User: The target is a YCII-related domain-containing protein from Actinomycetes: MRYLMMIAGLESALPSDEEVVADPAHGDWLREMRRRGVLVTAARLRGSEDATSVQVRDDAVLIADGPFAESKEQIAGFALLDCRDLDEAIEVAAAHPVARVGVIEVRPLWE

The starting antibody Fv is: VH: DVQLQQSGAELVRPGASVKLSCKASGYDFPRHWMHWVKQTPVHGLEWIGAIFPAKDLNAYSQKFKGKATKTADKSSSTAYMELRSLTSEDSAVYYCTIENTKIYTIDYWGQGTLVTVSS VL: DIVMTQSPKSMSMSVGERVTLSCKASENVNYYVSWYQQKPEQSPKLLIYGASNRYTGVPDRFTGSGSATDFTLTLSSVQAEDLADYYCGQDTDITVTFGAGTKLELK

A model of the two together, with the target as the first chain:
């Protein structure tokens, strides 16, 4: 079953790009999850200041700078997982380095 | 205990095909990558490819695409590799291997299968 | 493909000598390098994983070191039973590549 893994937290508490590159735990997680056969793809996202929100109202495209949700916690990355079940998806998420300083949400995909 | 038992030596003619087997025990066969490695005196160890049986995922070395085909039978915990269009350059010892489940590095090797291609 | 270049191709040594084998990667492989020993008529055996970790049962005279692209395997005092072929391999991804090997022979 596939799960979207959203990696989030307070931007002040999340590791910087330099900290991610310097910490082998991030690369180790990616390598291990590929070898377990559970990782489909993953990516880091730029900070919320680079977000653009788009909606259409009365046939008009409305564009705003910033994330669509007014929240202190922001998405910093994602992974697409293919796990046996939710218990494996939770195990995979709990092993991610950001789980200790932020929050990781796993959500099953419609099949 | 992890064990990999490979099929016996093969003597085959050029142009034929051969199907090698690797029976696994002592671990969760479908959910681990199994690798195949060729060994010759000239080239040493050459990685052929890997298979993840639970999802039928396959990876191949570019050199061995079109030469080797890997399959697995989950019910018998047996991996297979077929080598087609054999030439003298395919004469080698062929190993099946798996990674240790904690360090994810190849550490368990089958005993090897000698394939001899002669006219 | 990531190419692993081993040197020397062969080396003749006396028992008790210090040996250093080299393995160079064509691109950054972090520390995902392993070393294997193979004696005649035997399957390869894992010695070192993650560049520097000795596998279970490997004598402490074997020391792996290096990162990124340059890796070494050092035997502090070669024993007769250490005469074998030695291979490095990288496994940063599912694809694995091996060096061509170094033959360690008795002088």
């Amino acid at each position: 079953m596939r799960y979207l893994m959203m990696i989030a937290g307070l931007e002040s508490a999340l590791p910087s790009d330099e900290e991610v590159v310097a910490d082998p735990a991030h690369g180790d997680w990616l390598r291990e999850m590929r070898r377990r056969g559970v990782l489909v793809t993953a990516a880091r996202l730029r900070g919320s200041e680079d977000a653009t929100s788009v909606q259409v109202r009365d046939d008009a495209v409305l564009i705003a700078d910033g994330p669509f949700a007014e929240s202190k916690e922001q998405i910093a990355g994602f992974a697409l997982l293919d796990c046996r079940d939710l218990d494996e998806a939770i195990e995979v998420a709990a092993a991610h380095p950001v789980a200790r300083v932020g929050v990781i949400e796993v959500r099953p995909l419609w099949e | 205990d992890v064990q990999l038992q490979q099929s016996g030596a093969e003597l085959v003619r050029p142009g034929a095909s051969v199907k090698l087997s690797c029976k696994a025990s002592g671990y969760d066969f479908p959910r681990h990558w199994m690798h195949w490695v060729k060994q010759t005196p000239v080239h040493g160890l050459e990685w052929i490819g890997a298979i993840f049986p639970a999802k039928d995922l396959n990876a191949y070395s570019q050199k061995f695409k079109g030469k080797a085909t890997k399959t697995a039978d989950k019910s018998s915990s047996t991996a297979y590799m077929e080598l087609r269009s054999l030439t003298s350059e395919d004469s080698a010892v062929y190993y099946c291997t798996i990674e240790n489940t904690k360090i994810y590095t190849i550490d368990y090797w089958g005993q090897g299968t000698l394939v001899t291609v002669s006219s | 493909d990531i190419v692993m270049t081993q040197s020397p191709k062969s080396m003749s040594m006396s028992v008790g000598e210090r040996v250093t084998l080299s393995c160079k990667a064509s691109e950054n492989v972090n520390y995902y390098v392993s070393w294997y020993q193979q004696k005649p008529e035997q399957s390869p055996k894992l010695l070192i994983y993650g560049a520097s970790n000795r596998y279970t049962g490997v004598p402490d005279r074997f020391t792996g070191s290096g990162s990124a692209t340059d890796f070494t395997l050092t035997l502090s005092s070669v024993q007769a039973e250490d005469l074998a072929d030695y291979y490095c391999g990288q496994d940063t991804d599912i694809t694995v590549t091996f060096g061509a090997g170094t033959k360690l022979e008795l002088k």

Where does it sit?

Expert: Mainly on a helical stretch of the target carrying P24, D28, R31, R34 and R35, and on the following loop around G37, near strand residues V40 and D82. All structures and outcomes here are computed, and none is confirmed by experiment. Numbering runs sequentially along each chain. Antibody residues are marked heavy or light, and unmarked ones are the target's.

User: Light Y32, in CDR-L1, hydrogen-bonds to D28 and lies against R31. What does Y32E do?

Expert: It is predicted to weaken binding greatly, and no reliable pose emerges. Glutamate probably puts a negative charge beside D28 while removing the ring that supports R31.

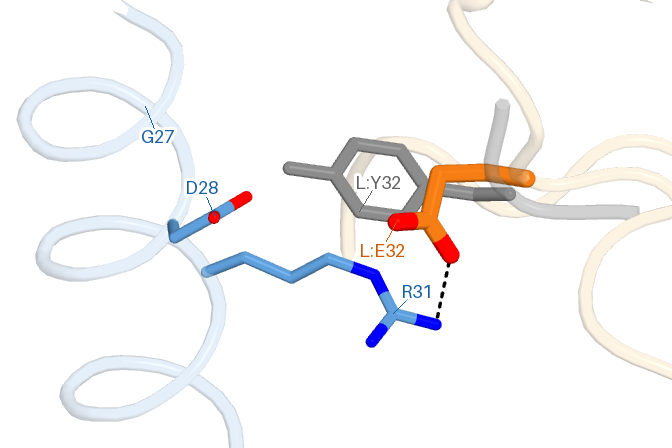
Light Y32E near target G27, D28 and R31, with the old side chain gray, the new one orange and the target blue. These views use one predicted model apiece and draw its polar contacts as dashes; the text counts only contacts that most of the models share.

User: And light Y32F, at the same D28 and R31 contact?

Expert: This candidate is less likely to bind, by the model, and its placement is uncertain. Phenylalanine keeps the ring, which suggests that the hydroxyl's bond to D28 matters.

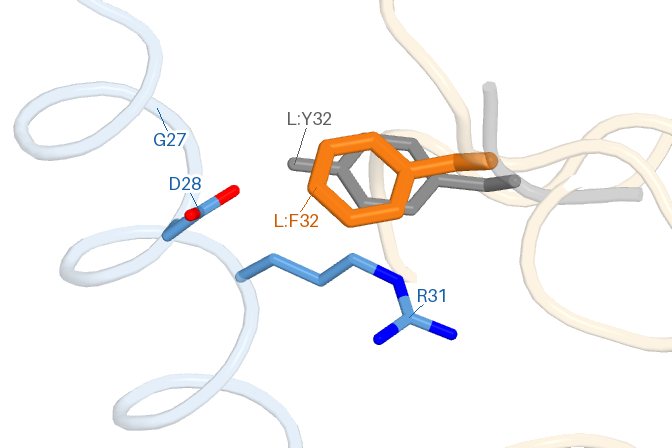
Light Y32F beside target G27, D28 and R31.

User: What about light Y32L with heavy F52Y and K55R? In CDR-H2, heavy F52 touches R36 and G37, while heavy K55 bonds to the G37 and D82 backbones and forms a salt bridge with D82.

Expert: The combination comes out far behind in the prediction, without a dependable pose. Losing the light tyrosine may contribute, but the replacements cannot be judged separately.

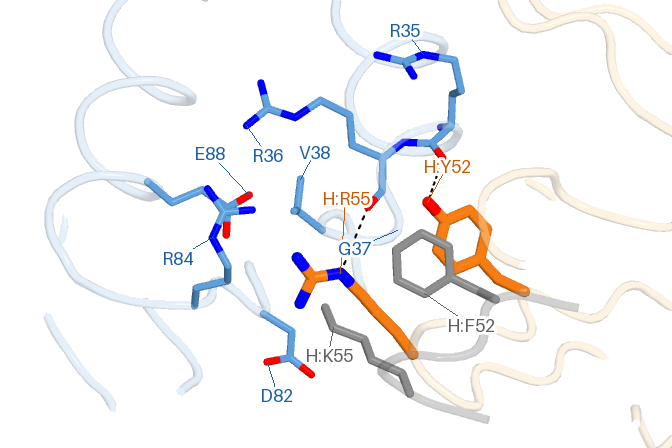
Heavy K55R and F52Y around target R36, G37 and D82.

User: Suppose light Y32W joins light T92Y and D93Y in CDR-L3. Light T92 only grazes R31 and R35, and light D93 makes a backbone hydrogen bond to R35.

Expert: Predicted binding weakens, and the model settles on no clear arrangement. The bulkier rings may crowd the helix, though none can be singled out.

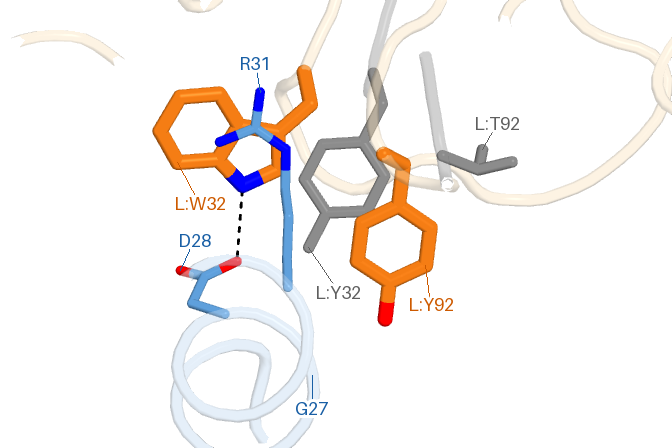
Light Y32W and T92Y near target G27, D28 and R31.

User: Light Y31 rests on P24 and also hydrogen-bonds to D28. How does Y31F fare?

Expert: It comes out behind in the prediction. There is no trustworthy pose to inspect, but D28 seems to need this hydroxyl too.

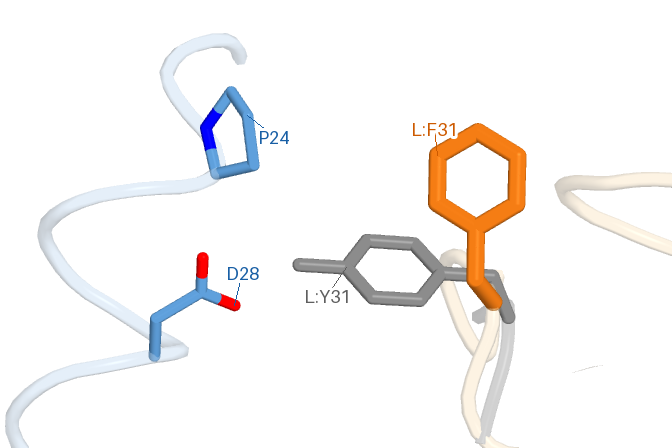
Light Y31F with target P24 and D28.

User: Light T95, in CDR-L3, has no consistent target contact. What about T95P?

Expert: Predicted binding is essentially unchanged, so the starting design remains the current lead. Proline makes no lasting contact either. Elsewhere, heavy L57 reaches G37 and heavy R31 leaves R84, among other changes with no evident net benefit.

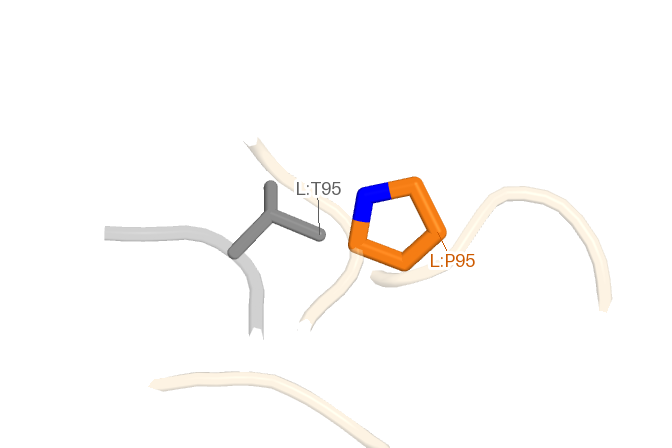
Light T95P, with the old binder laid onto the new pose and no target residue close enough to draw.

User: What does heavy F52Y do alone, where the ring meets R36 and G37?

Expert: By the model, it is less likely to bind, and the pose is unresolved. An added hydroxyl may lack room or a partner against this loop.

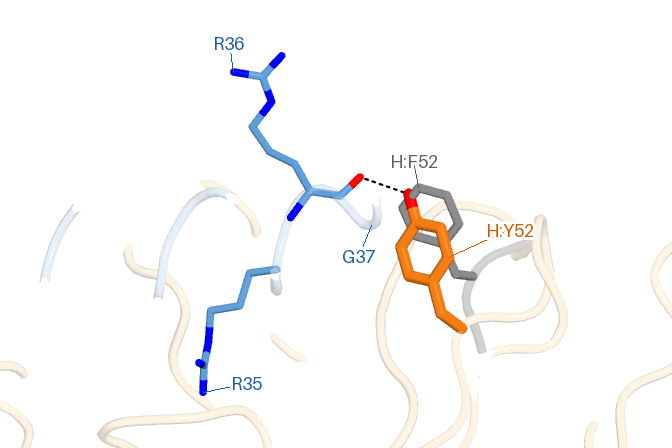
Heavy F52Y beside target R35, R36 and G37.

User: Consider heavy R31Y with light D93V and I94T. Heavy R31, in CDR-H1, pairs with E88 but presses against the like-charged R84. Both light residues contact R35.

Expert: This candidate comes out ahead in the prediction and becomes the current lead. The pose shifts. Light V93 nestles against L30, R31 and R34, while heavy Y31 only brushes R35 and light T94 has no steady contact. Heavy W33 moves from R35 to R34, and heavy K55 loses its D82 salt bridge.

Valine plausibly suits a patch formed by leucine and the nonpolar stems of arginines. Removing the repulsion with R84 may also help, but no replacement earns the credit alone.

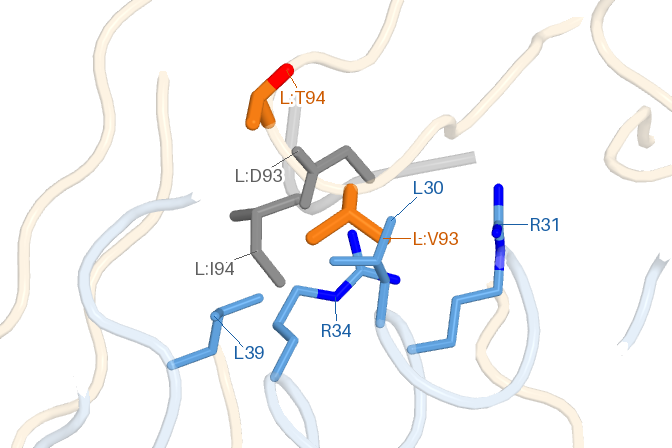
Light D93V and I94T near target L30, R31, R34 and L39, with the old binder laid onto the new pose.

User: From there, what about heavy Y104N with light Y32G and T92A? Heavy Y104, in CDR-H3, lies along R31, E32 and R35 and bonds to E32. Light Y32 now bonds to D28 and the P24 and D28 backbones, and touches G27 and R31. Light T92 has no stable contact.

Expert: Binding is predicted to weaken sharply, with no credible pose. Stripping both rings from around R31 probably removes too much contact surface.

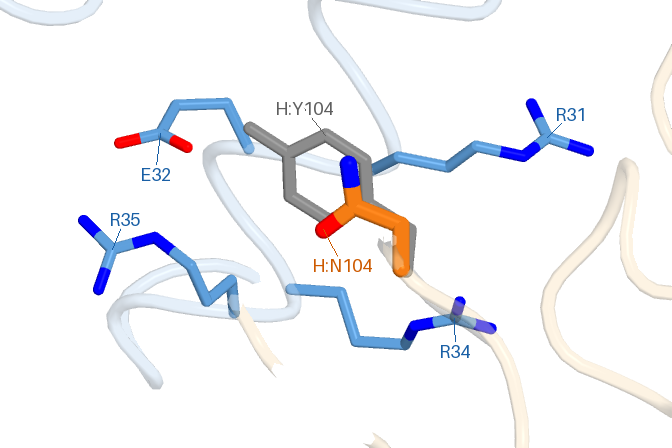
Heavy Y104N near target R31, E32, R34 and R35, with the variant laid onto the earlier pose.

User: And light N30S, Y31Q and Y32L together? Light N30 bonds to the V21 and A22 backbones, and both tyrosines hold D28.

Expert: That candidate is much less likely to bind, by the model, which cannot place it reliably. Losing both tyrosines is a likely cause, given their earlier single replacements.

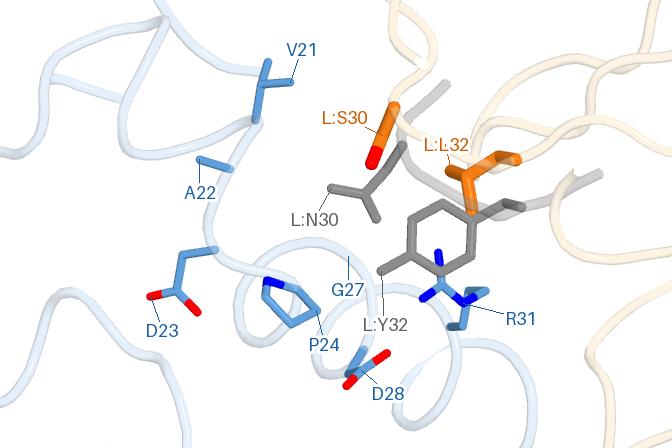
Light Y32L and N30S around target V21, A22, P24, D28 and R31.

User: What about light Y32W alone, where tyrosine spans P24, G27, D28 and R31?

Expert: It falls far behind the current lead in the prediction. Tryptophan still bonds to D28 and touches R31, but loses G27 and the backbone bonds. The pose shifts, and heavy E99 loses its salt bridge with R34. The larger ring apparently cannot sit where tyrosine does.

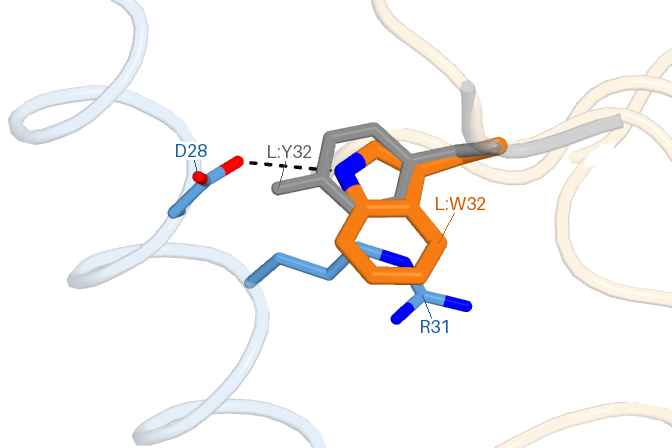
Light Y32W with target D28 and R31, the old binder laid onto the new pose.

User: Light Y31 still contacts P24 and D28. What does Y31F do in the current lead?

Expert: It is again predicted to weaken binding. The ring stays on P24 but the D28 bond disappears, which points to the hydroxyl. Light N30 also loses its bond to A22.

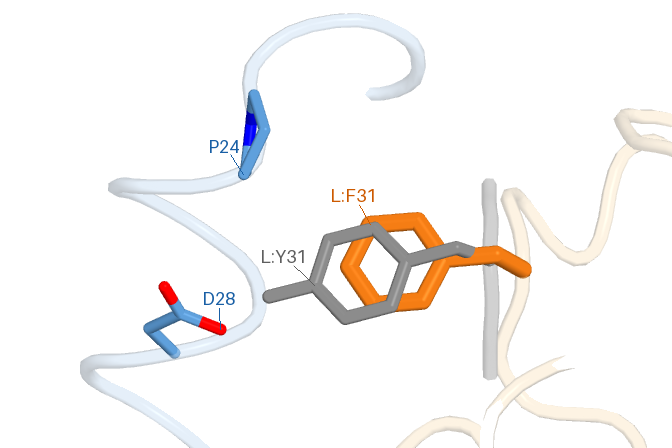
Light Y31F beside target P24 and D28.

User: And light Y31F with light N30S and V93M, which also alters the contacts at V21, A22, L30, R31 and R34?

Expert: This comes out behind in the prediction. Light S30 holds only V21, light F31 loses steady contact, and light M93 touches L30 and A42 but neither arginine. Light Y32 also gives up bonds to P24 and D28. The grip on the helix seems to loosen, though the blame cannot be divided.

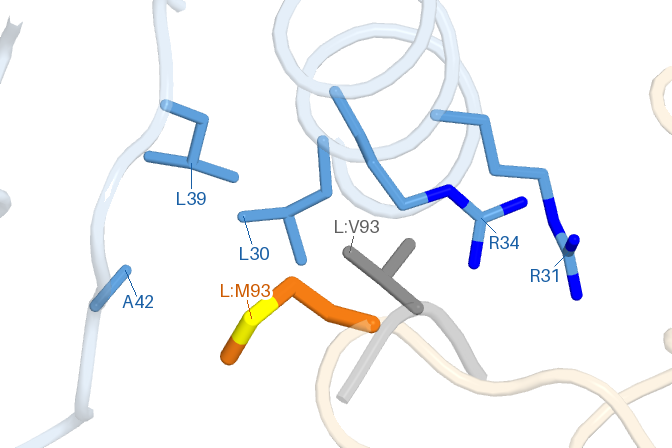
Light V93M among target L30, R31, R34, L39 and A42.

User: Heavy L57, in CDR-H2, rests against G37. What about L57I?

Expert: It is predicted to strengthen binding and is carried into the current lead. Isoleucine contacts V40 instead. Its different branching probably lets it meet that valine, a fuller nonpolar partner than glycine.

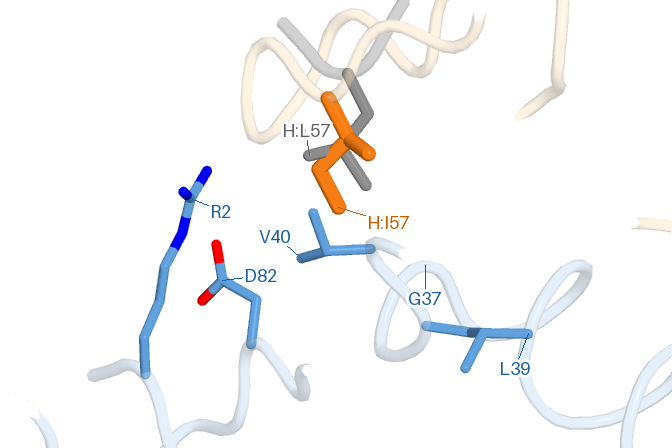
Heavy L57I near target G37, L39, V40 and D82.

User: Heavy Y104 lies against R31 and R35, bonds to E32 and makes a backbone bond to R31. What does Y104L do?

Expert: The candidate is more likely to bind, by the model, and takes over as the current lead. Leucine gives up the E32 bond but keeps the other contacts, and light D91 gains a salt bridge with R31. The smaller side chain may let R31 settle toward that aspartate while still covering the arginine stems.

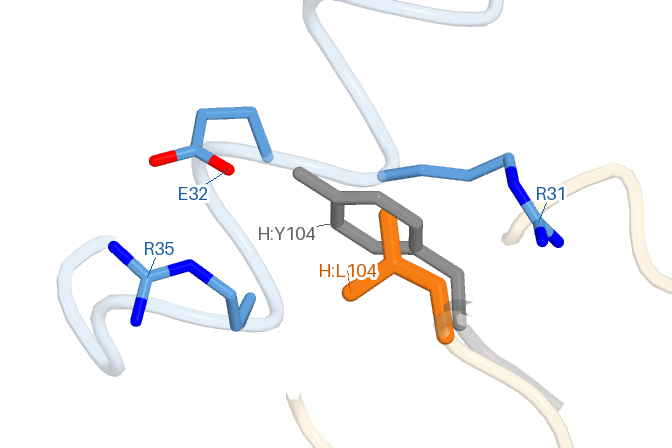
Heavy Y104L with target R31, E32 and R35.

User: Light V93 sits against L30, R31 and R34. How about V93I?

Expert: It comes out far behind in the prediction. That packing vanishes, leaving a backbone bond to R34. The space may be too tight for even one more carbon.

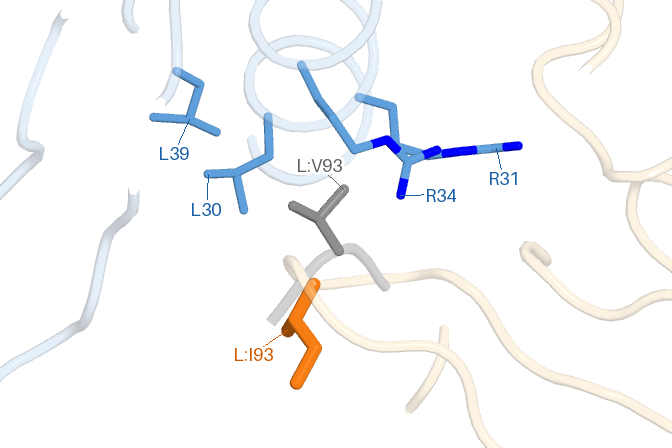
Light V93I near target L30, R31, R34 and L39.

User: Which design is best overall?

Expert: The one carrying heavy R31Y, L57I and Y104L with light D93V and I94T. It is far more likely to bind than the start, by the model, although its predicted interface is only moderately confident.

Its sequence is: VH: DVQLQQSGAELVRPGASVKLSCKASGYDFPYHWMHWVKQTPVHGLEWIGAIFPAKDINAYSQKFKGKATKTADKSSSTAYMELRSLTSEDSAVYYCTIENTKILTIDYWGQGTLVTVSS VL: DIVMTQSPKSMSMSVGERVTLSCKASENVNYYVSWYQQKPEQSPKLLIYGASNRYTGVPDRFTGSGSATDFTLTLSSVQAEDLADYYCGQDTVTTVTFGAGTKLELK

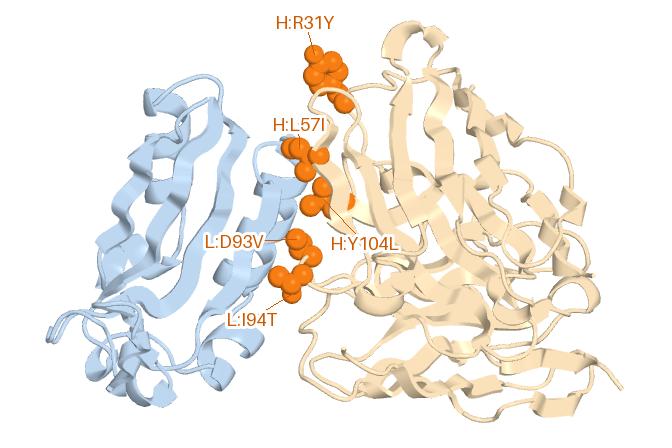
The final complex, with the target pale blue, the binder pale orange and side chains that differ from the start as orange spheres.

User: So what does this target want from a binder?

Expert: The predictions favor tyrosines at light 31 and 32, with their hydroxyls engaging D28. Around the arginines, they favor compact nonpolar side chains: valine at light 93 against L30, R31 and R34, and leucine at heavy 104 against R31 and R35. Light D91 and heavy E99 supply countercharges and heavy W33 covers R34, though none is varied here. Toward the loop and strand, the preference is for phenylalanine at heavy 52 on G37 and isoleucine at heavy 57 on V40.

They argue against replacing either light tyrosine, especially placing an acid beside D28, against adding a hydroxyl at heavy 52, and against enlarging light 93 beyond valine.